The target is a CMP/dCMP-type deaminase domain-containing protein from Katanobacteria.

Target sequence: MTISQNNHINNMKEACWACDSSNCVTKTGCAAVKNGKIILRAWNVILDEDISKVGTDLPERDYSVHAEANLVAKAEKEEVPLDGVVLYSVRYPCLDCARLIYQAGIKEIYYMFDMYTLGNVAEGFFREVGIPVWQISESEVWG

Starting nanobody, numbered sequentially rather than by antibody convention: EVQLVESGGGLVQAGGSLRLSCVASGIGRNMLFAAWYRQPPGNERDWVATIFAEHITYADSVKGRFTVSRDNAKNTLYLQMNSLEPEDTATYYCWDSFREIWGQGTLVTVSS

The predicted pose of the binder on its target:
Amino acid sequence: MTISQNNHINNMKEACWACDSSNCVTKTGCAAVKNGKIILRAWNVILDEDISKVGTDLPERDYSVHAEANLVAKAEKEEVPLDGVVLYSVRYPCLDCARLIYQAGIKEIYYMFDMYTLGNVAEGFFREVGIPVWQISESEVWG
Amino acid sequence: EVQLVESGGGLVQAGGSLRLSCVASGIGRNMLFAAWYRQPPGNERDWVATIFAEHITYADSVKGRFTVSRDNAKNTLYLQMNSLEPEDTATYYCWDSFREIWGQGTLVTVSS
Repeated sequence: MTISQNNHINNMKEACWACDSSNCVTKTGCAAVKNGKIILRAWNVILDEDISKVGTDLPERDYSVHAEANLVAKAEKEEVPLDGVVLYSVRYPCLDCARLIYQAGIKEIYYMFDMYTLGNVAEGFFREVGIPVWQISESEVWG
Repeated sequence: EVQLVESGGGLVQAGGSLRLSCVASGIGRNMLFAAWYRQPPGNERDWVATIFAEHITYADSVKGRFTVSRDNAKNTLYLQMNSLEPEDTATYYCWDSFREIWGQGTLVTVSS
């Protein structure tokens, strides 16, 4: 395992650890890396205003701010440019997040888990816009 | 195929203790990223505790009374429950956060 491979593993571990901050049942997390350094981390969240609404008319995922979207929003709020960033995400991004990732200038994605329930529906979009997406398996990260 | 199986539930008097187990089949060391939830009769599931790698967090209602631990060699997550109260009566579930799977649950009943 090379020094470069260890950096990918450590970055994916940071995305996993970000999940601990989530208030969702289904926890996701991500980390943005620029020039080999983690510059931001984010996780999915149910906003305080929506907590009582979950499960009344729509499932949790429809009320949650997804980790990737939250990362882009956090970067904007904190004035942190994402151009040329490599994203490490616990789960394959949904299509809406894929569009935000592209607009933010993120150039490359590593993920650990497929979207088992919905599938990796953003795969075609990433291919069309030229963003490479690579899987690092759970066993590669945590052994 | 991955399954989580909880065990160790039962009837216990208030002030008593129980230890729950959650055994994961078909997965390696994935129990590093897991949680315990509970569902009181007639209510929704409530979060109890989360373990991510070496970091463990607890709901305020159980902090100091419940302890999570794991045995990676056995792919087993434990919940030690001390000073049990009738309000702890629930079906207890383990949850694999990354694979989005629940166990079938184990019932804990705490009598007055």

All structures and effects described here are computed, and none has been measured experimentally.

## His55Tyr

With His55Tyr, the binder is expected to bind less tightly. The CDR2 histidine rests against the target's Asp20, whereas the mutant cannot be placed reliably on the target. A longer ring may fit poorly here, but there are no dependable contacts to confirm that.

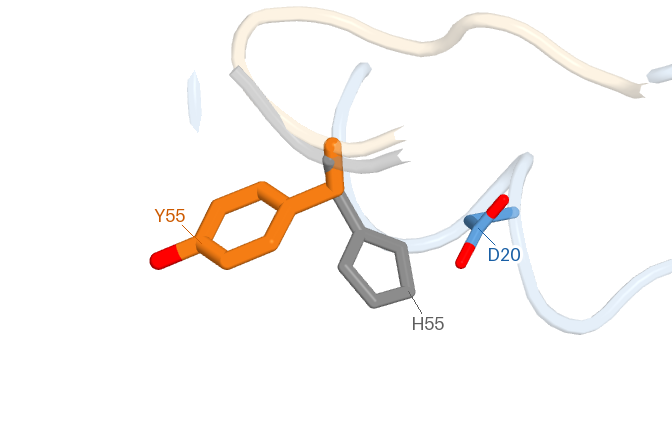
His55Tyr is overlaid on the earlier pose beside target Asp20, with the old side chain gray, the new one orange and the target blue. Dashes in these pictures mark polar contacts in a single prediction; the text goes by what most predictions agree on, which may be fewer bonds.

## His55Trp

The predicted verdict on His55Trp is detrimental. Again the binding mode becomes uncertain. Two losses with larger aromatics suggest that extra bulk is unwelcome beside the target's Asp20, and the histidine stays.

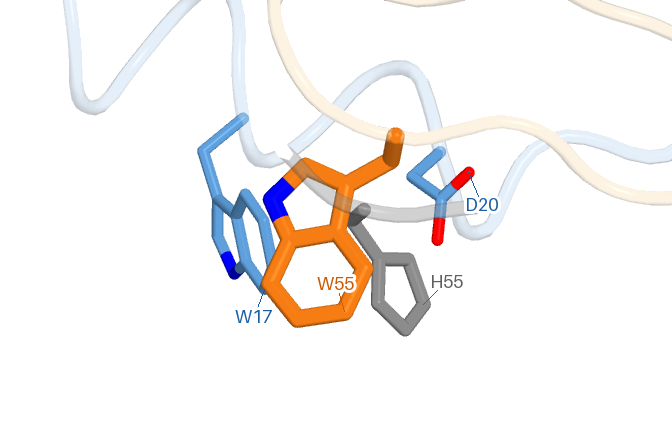
His55Trp is shown with target Trp17 and Asp20.

## Phe52Glu

Swapped into the running best, still the starting design, Phe52Glu impairs predicted binding. This CDR2 phenylalanine lies against the target's Cys19 and Asp20. The mutant has no trustworthy pose, but replacing a nonpolar ring with a carboxylate near an aspartate plausibly costs packing and adds repulsion.

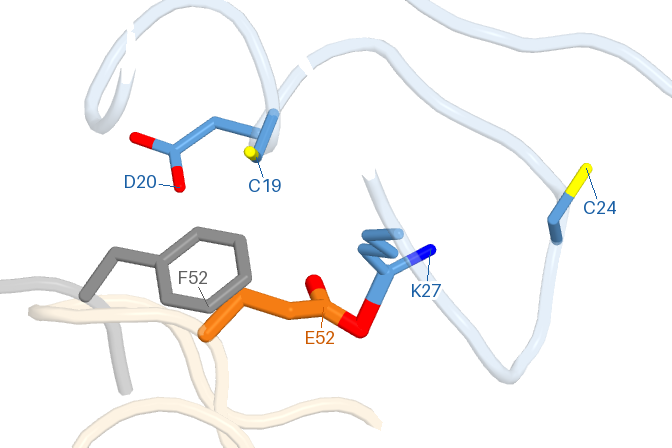
Phe52Glu is shown with target Cys19, Asp20, Cys24 and Lys27.

## Phe52Lys

With Phe52Lys, we expect weaker binding. Lysine could in principle pair with the target's Asp20, yet no convincing complex emerges. Since both charges lose, the likelier common cause is removal of the aromatic surface.

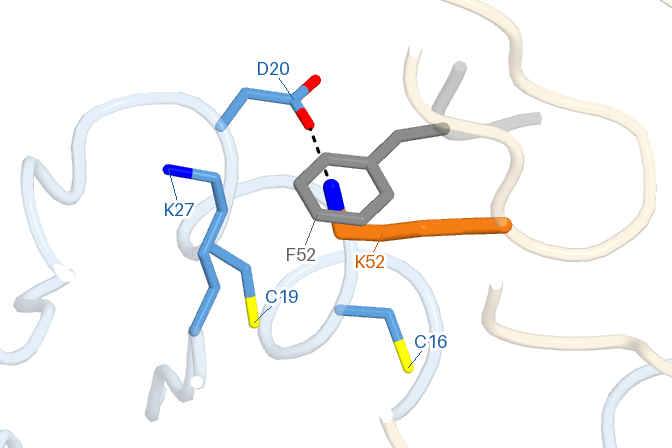
Phe52Lys is shown with target Cys16, Cys19, Asp20 and Lys27.

## Phe98Trp

Phe98Trp is computed to be beneficial. The CDR3 phenylalanine sits among the target's Cys16, Val90, Met112 and Phe113, with its backbone hydrogen-bonded to target Arg91. Tryptophan keeps all of this and also reaches the target's Glu138 and Trp142, so the indole probably fills this largely hydrophobic site better.

Nearby, binder Phe33 shifts from target Cys16 to Cys19 and Lys27, binder Phe52 meets target Trp142, and binder His55 leaves target Asp20. This mutant becomes the running best.

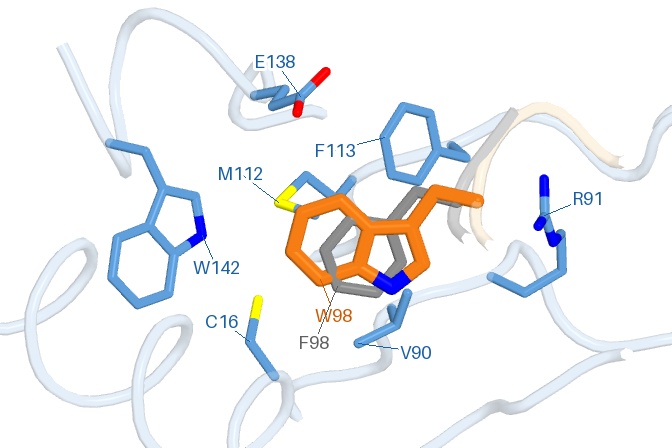
Phe98Trp is shown with target Cys16, Val90, Arg91, Met112, Phe113, Glu138 and Trp142.

## Leu32Pro

Added to the running best, Leu32Pro boosts predicted binding. Both side chains at this CDR1 position lean on the target's Trp142, so the contact changes lie elsewhere. Binder Ser97 gains a hydrogen bond to the backbone of target Lys27, binder Trp98 trades target Glu138 for Cys19, and binder Ala53 loses target Trp17. Proline restricts the backbone and may hold the loop in a favorable shape. It is carried forward with Trp98.

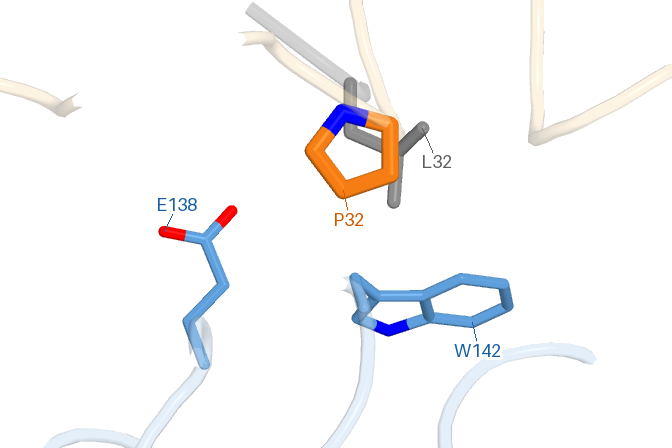
Leu32Pro is shown with target Glu138 and Trp142.

## Phe33Ala

With Phe33Ala, the binder is expected to bind far less tightly. The CDR1 ring covers the target's Cys19 and Lys27, while alanine makes no lasting contact. Binder Phe52 picks up target Cys19 but gives up target Trp142. A methyl group apparently leaves a gap that its neighbors cannot make good.

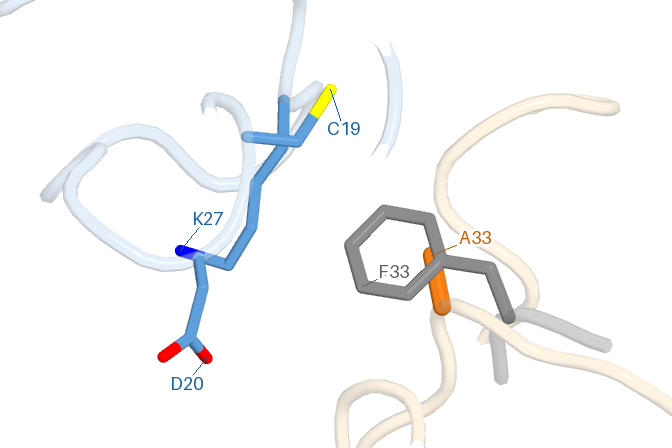
Phe33Ala is shown with target Cys19, Asp20 and Lys27.

## Phe33Tyr

Phe33Tyr comes out as detrimental in the prediction. Tyrosine keeps the packing against target Cys19 and Lys27 and adds hydrogen bonds to the Cys19 backbone and to target Asp20. Binder His55 also gains contact with target Trp17. These contacts do not explain the loss, though stripping water from a hydroxyl can cost more than its new bonds repay. Phe33 stays.

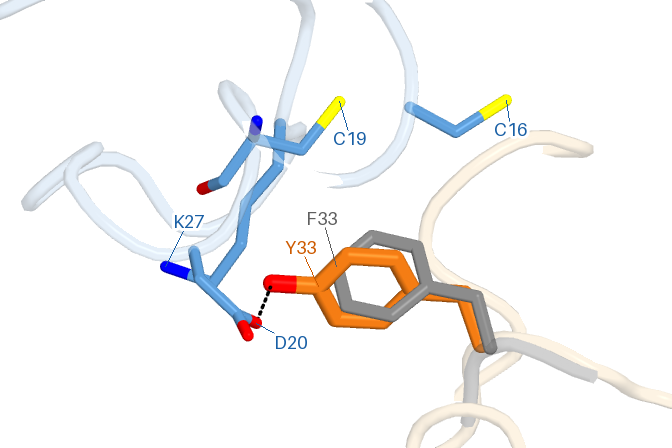
Phe33Tyr is shown with target Cys16, Cys19, Asp20 and Lys27.

## Arg99Lys

In the running best, Arg99Lys greatly impairs modelled binding. The CDR3 arginine forms a salt bridge with the target's Glu138, which lysine retains while also touching target Phe113. Binder Phe33 gains target Asp20, and binder Trp95 loses target Thr26. None of this clearly accounts for so large a drop. Arginine's flat guanidinium may offer a hydrogen-bonding geometry that an amine cannot match.

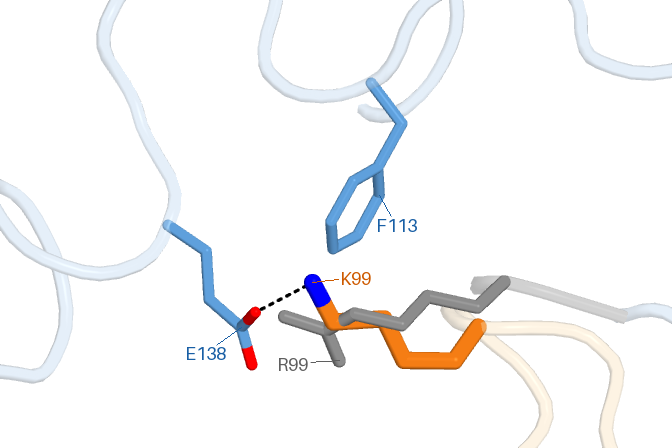
Arg99Lys is shown with target Phe113 and Glu138.

## Glu100Gly

With Glu100Gly, binding is expected to weaken. The CDR3 glutamate lies against the target's Thr26 and hydrogen-bonds to it, whereas glycine only grazes it. The binder's framework residues Tyr37 and Trp102 also come away from target Val25. A new main-chain hydrogen bond between binder Ser97 and target Lys27 seems too little to compensate along this target loop.

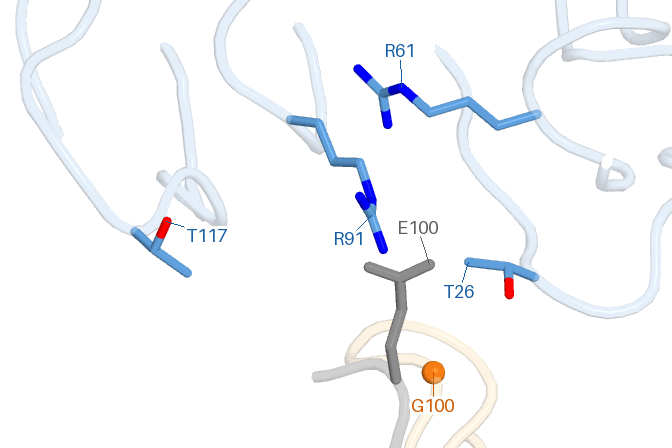
Glu100Gly is shown with target Thr26, Arg61, Arg91 and Thr117.

## Ser97Pro

The computed verdict on Ser97Pro is beneficial. The CDR3 serine hydrogen-bonds to the backbone of the target's Val25 and Lys27. Proline instead nestles against Lys27 and makes a backbone-to-backbone hydrogen bond with it. In CDR2, binder Phe52 gains target Asp20 and binder Ala53 and Glu54 reach target Trp17, while in CDR3 Trp95 loses target Thr26. A stiffer loop may seat the whole nanobody better. Pro97 joins Pro32 and Trp98 in the running best.

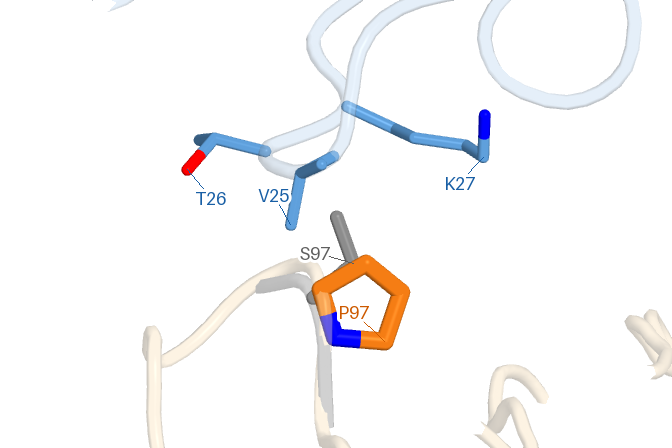
Ser97Pro is shown with target Val25, Thr26 and Lys27.

## His55Asn

Introduced into this running best, His55Asn impairs predicted binding. By now the histidine rests on the target's Trp17 and hydrogen-bonds to its Asp20. Asparagine hardly reaches either, and binder Glu54 also loses Trp17. Taken with the earlier aromatics, this suggests that histidine has a useful combination of size and polarity.

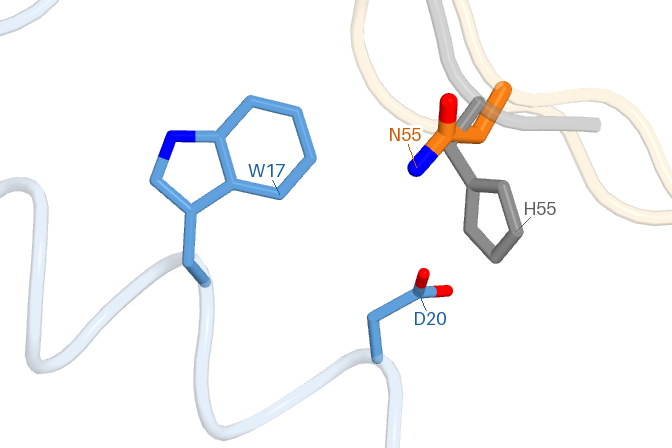
His55Asn is shown with target Trp17 and Asp20.

## Glu100His

With Glu100His, we expect much weaker binding. In the running best, the glutamate now adds packing and a salt bridge with target Arg91 to its hold on target Thr26. Histidine keeps only the Thr26 hydrogen bond, and binder Glu54 slips off target Trp17. The missing charge pair is probably a major cost.

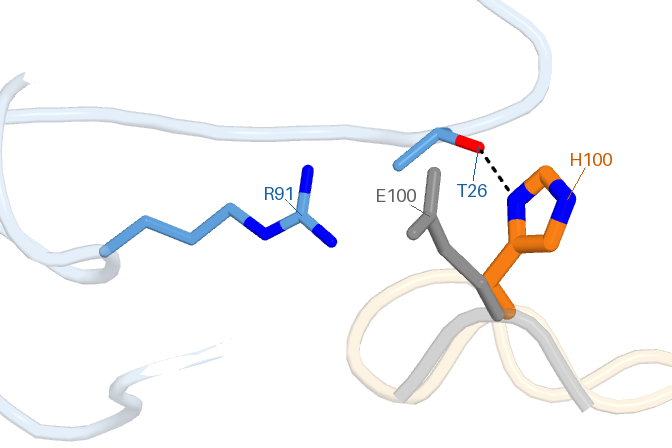
Glu100His is shown with target Thr26 and Arg91.

## Pro97Lys

Pro97Lys is predicted to be strongly detrimental. Where proline fits against the target's Lys27 and bonds to its backbone, the mutant yields no reliable placement. It presumably loosens the loop and brings like charges together, though the two effects cannot be separated.

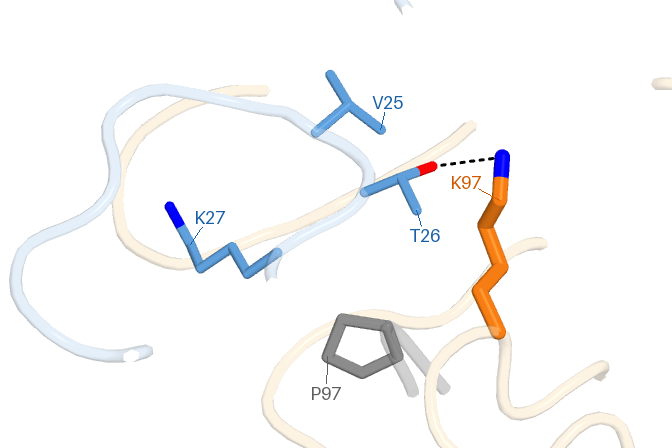
Pro97Lys is shown with target Val25, Thr26 and Lys27.

## Glu100Asp

Swapped into the running best, Glu100Asp severely impairs computed binding. Aspartate touches the target's Val25 and Thr26 but makes neither the Thr26 hydrogen bond nor the salt bridge to target Arg91. Binder Phe33, Tyr37 and Phe52 also lose target Cys19, Val25 and Asp20, respectively. The charge is unchanged, so the side chain is probably one methylene too short.

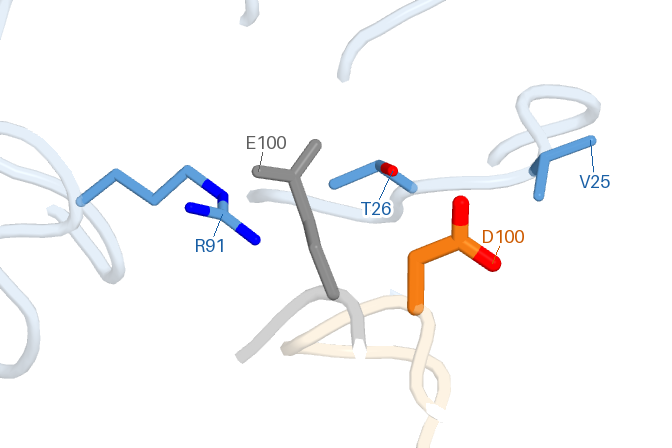
Glu100Asp is shown with target Val25, Thr26 and Arg91.

## What the target wants

The overall best design combines Leu32Pro, Ser97Pro and Phe98Trp. Its interface is modelled with confidence, and it is predicted to bind far better than the starting nanobody.

Final sequence: EVQLVESGGGLVQAGGSLRLSCVASGIGRNMPFAAWYRQPPGNERDWVATIFAEHITYADSVKGRFTVSRDNAKNTLYLQMNSLEPEDTATYYCWDPWREIWGQGTLVTVSS

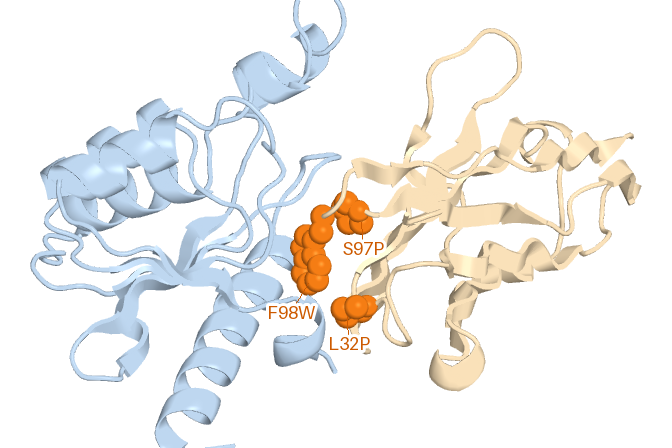
The final complex is shown with the target pale blue, the binder pale orange and the side chains from Leu32Pro, Ser97Pro and Phe98Trp as orange spheres.

The predictions favor an interface built on aromatic packing. Binder position 98 prefers tryptophan in the site lined by the target's Cys16, Val90, Met112, Phe113 and Trp142. Phenylalanine suits position 33, over target Cys19 and Lys27, and position 52, against the target helix bearing Trp17 and Asp20, which binder His55 also engages. The binder's Tyr37, Trp95 and Trp102 surround target Val25, although they were never varied.

The favored polar partners are binder Arg99 for target Glu138, and binder Glu100, with both its charge and its reach, for target Thr26 and Arg91. Proline is preferred at binder positions 32 and 97, probably because it steadies the loops while still packing against the target.

In the binder, the predictions argue against a charge at 52, lysine at 97, truncation or an added hydroxyl at 33, and larger rings or asparagine at 55. Even the conservative-looking Arg99Lys and Glu100Asp are best avoided, since both carry large predicted penalties.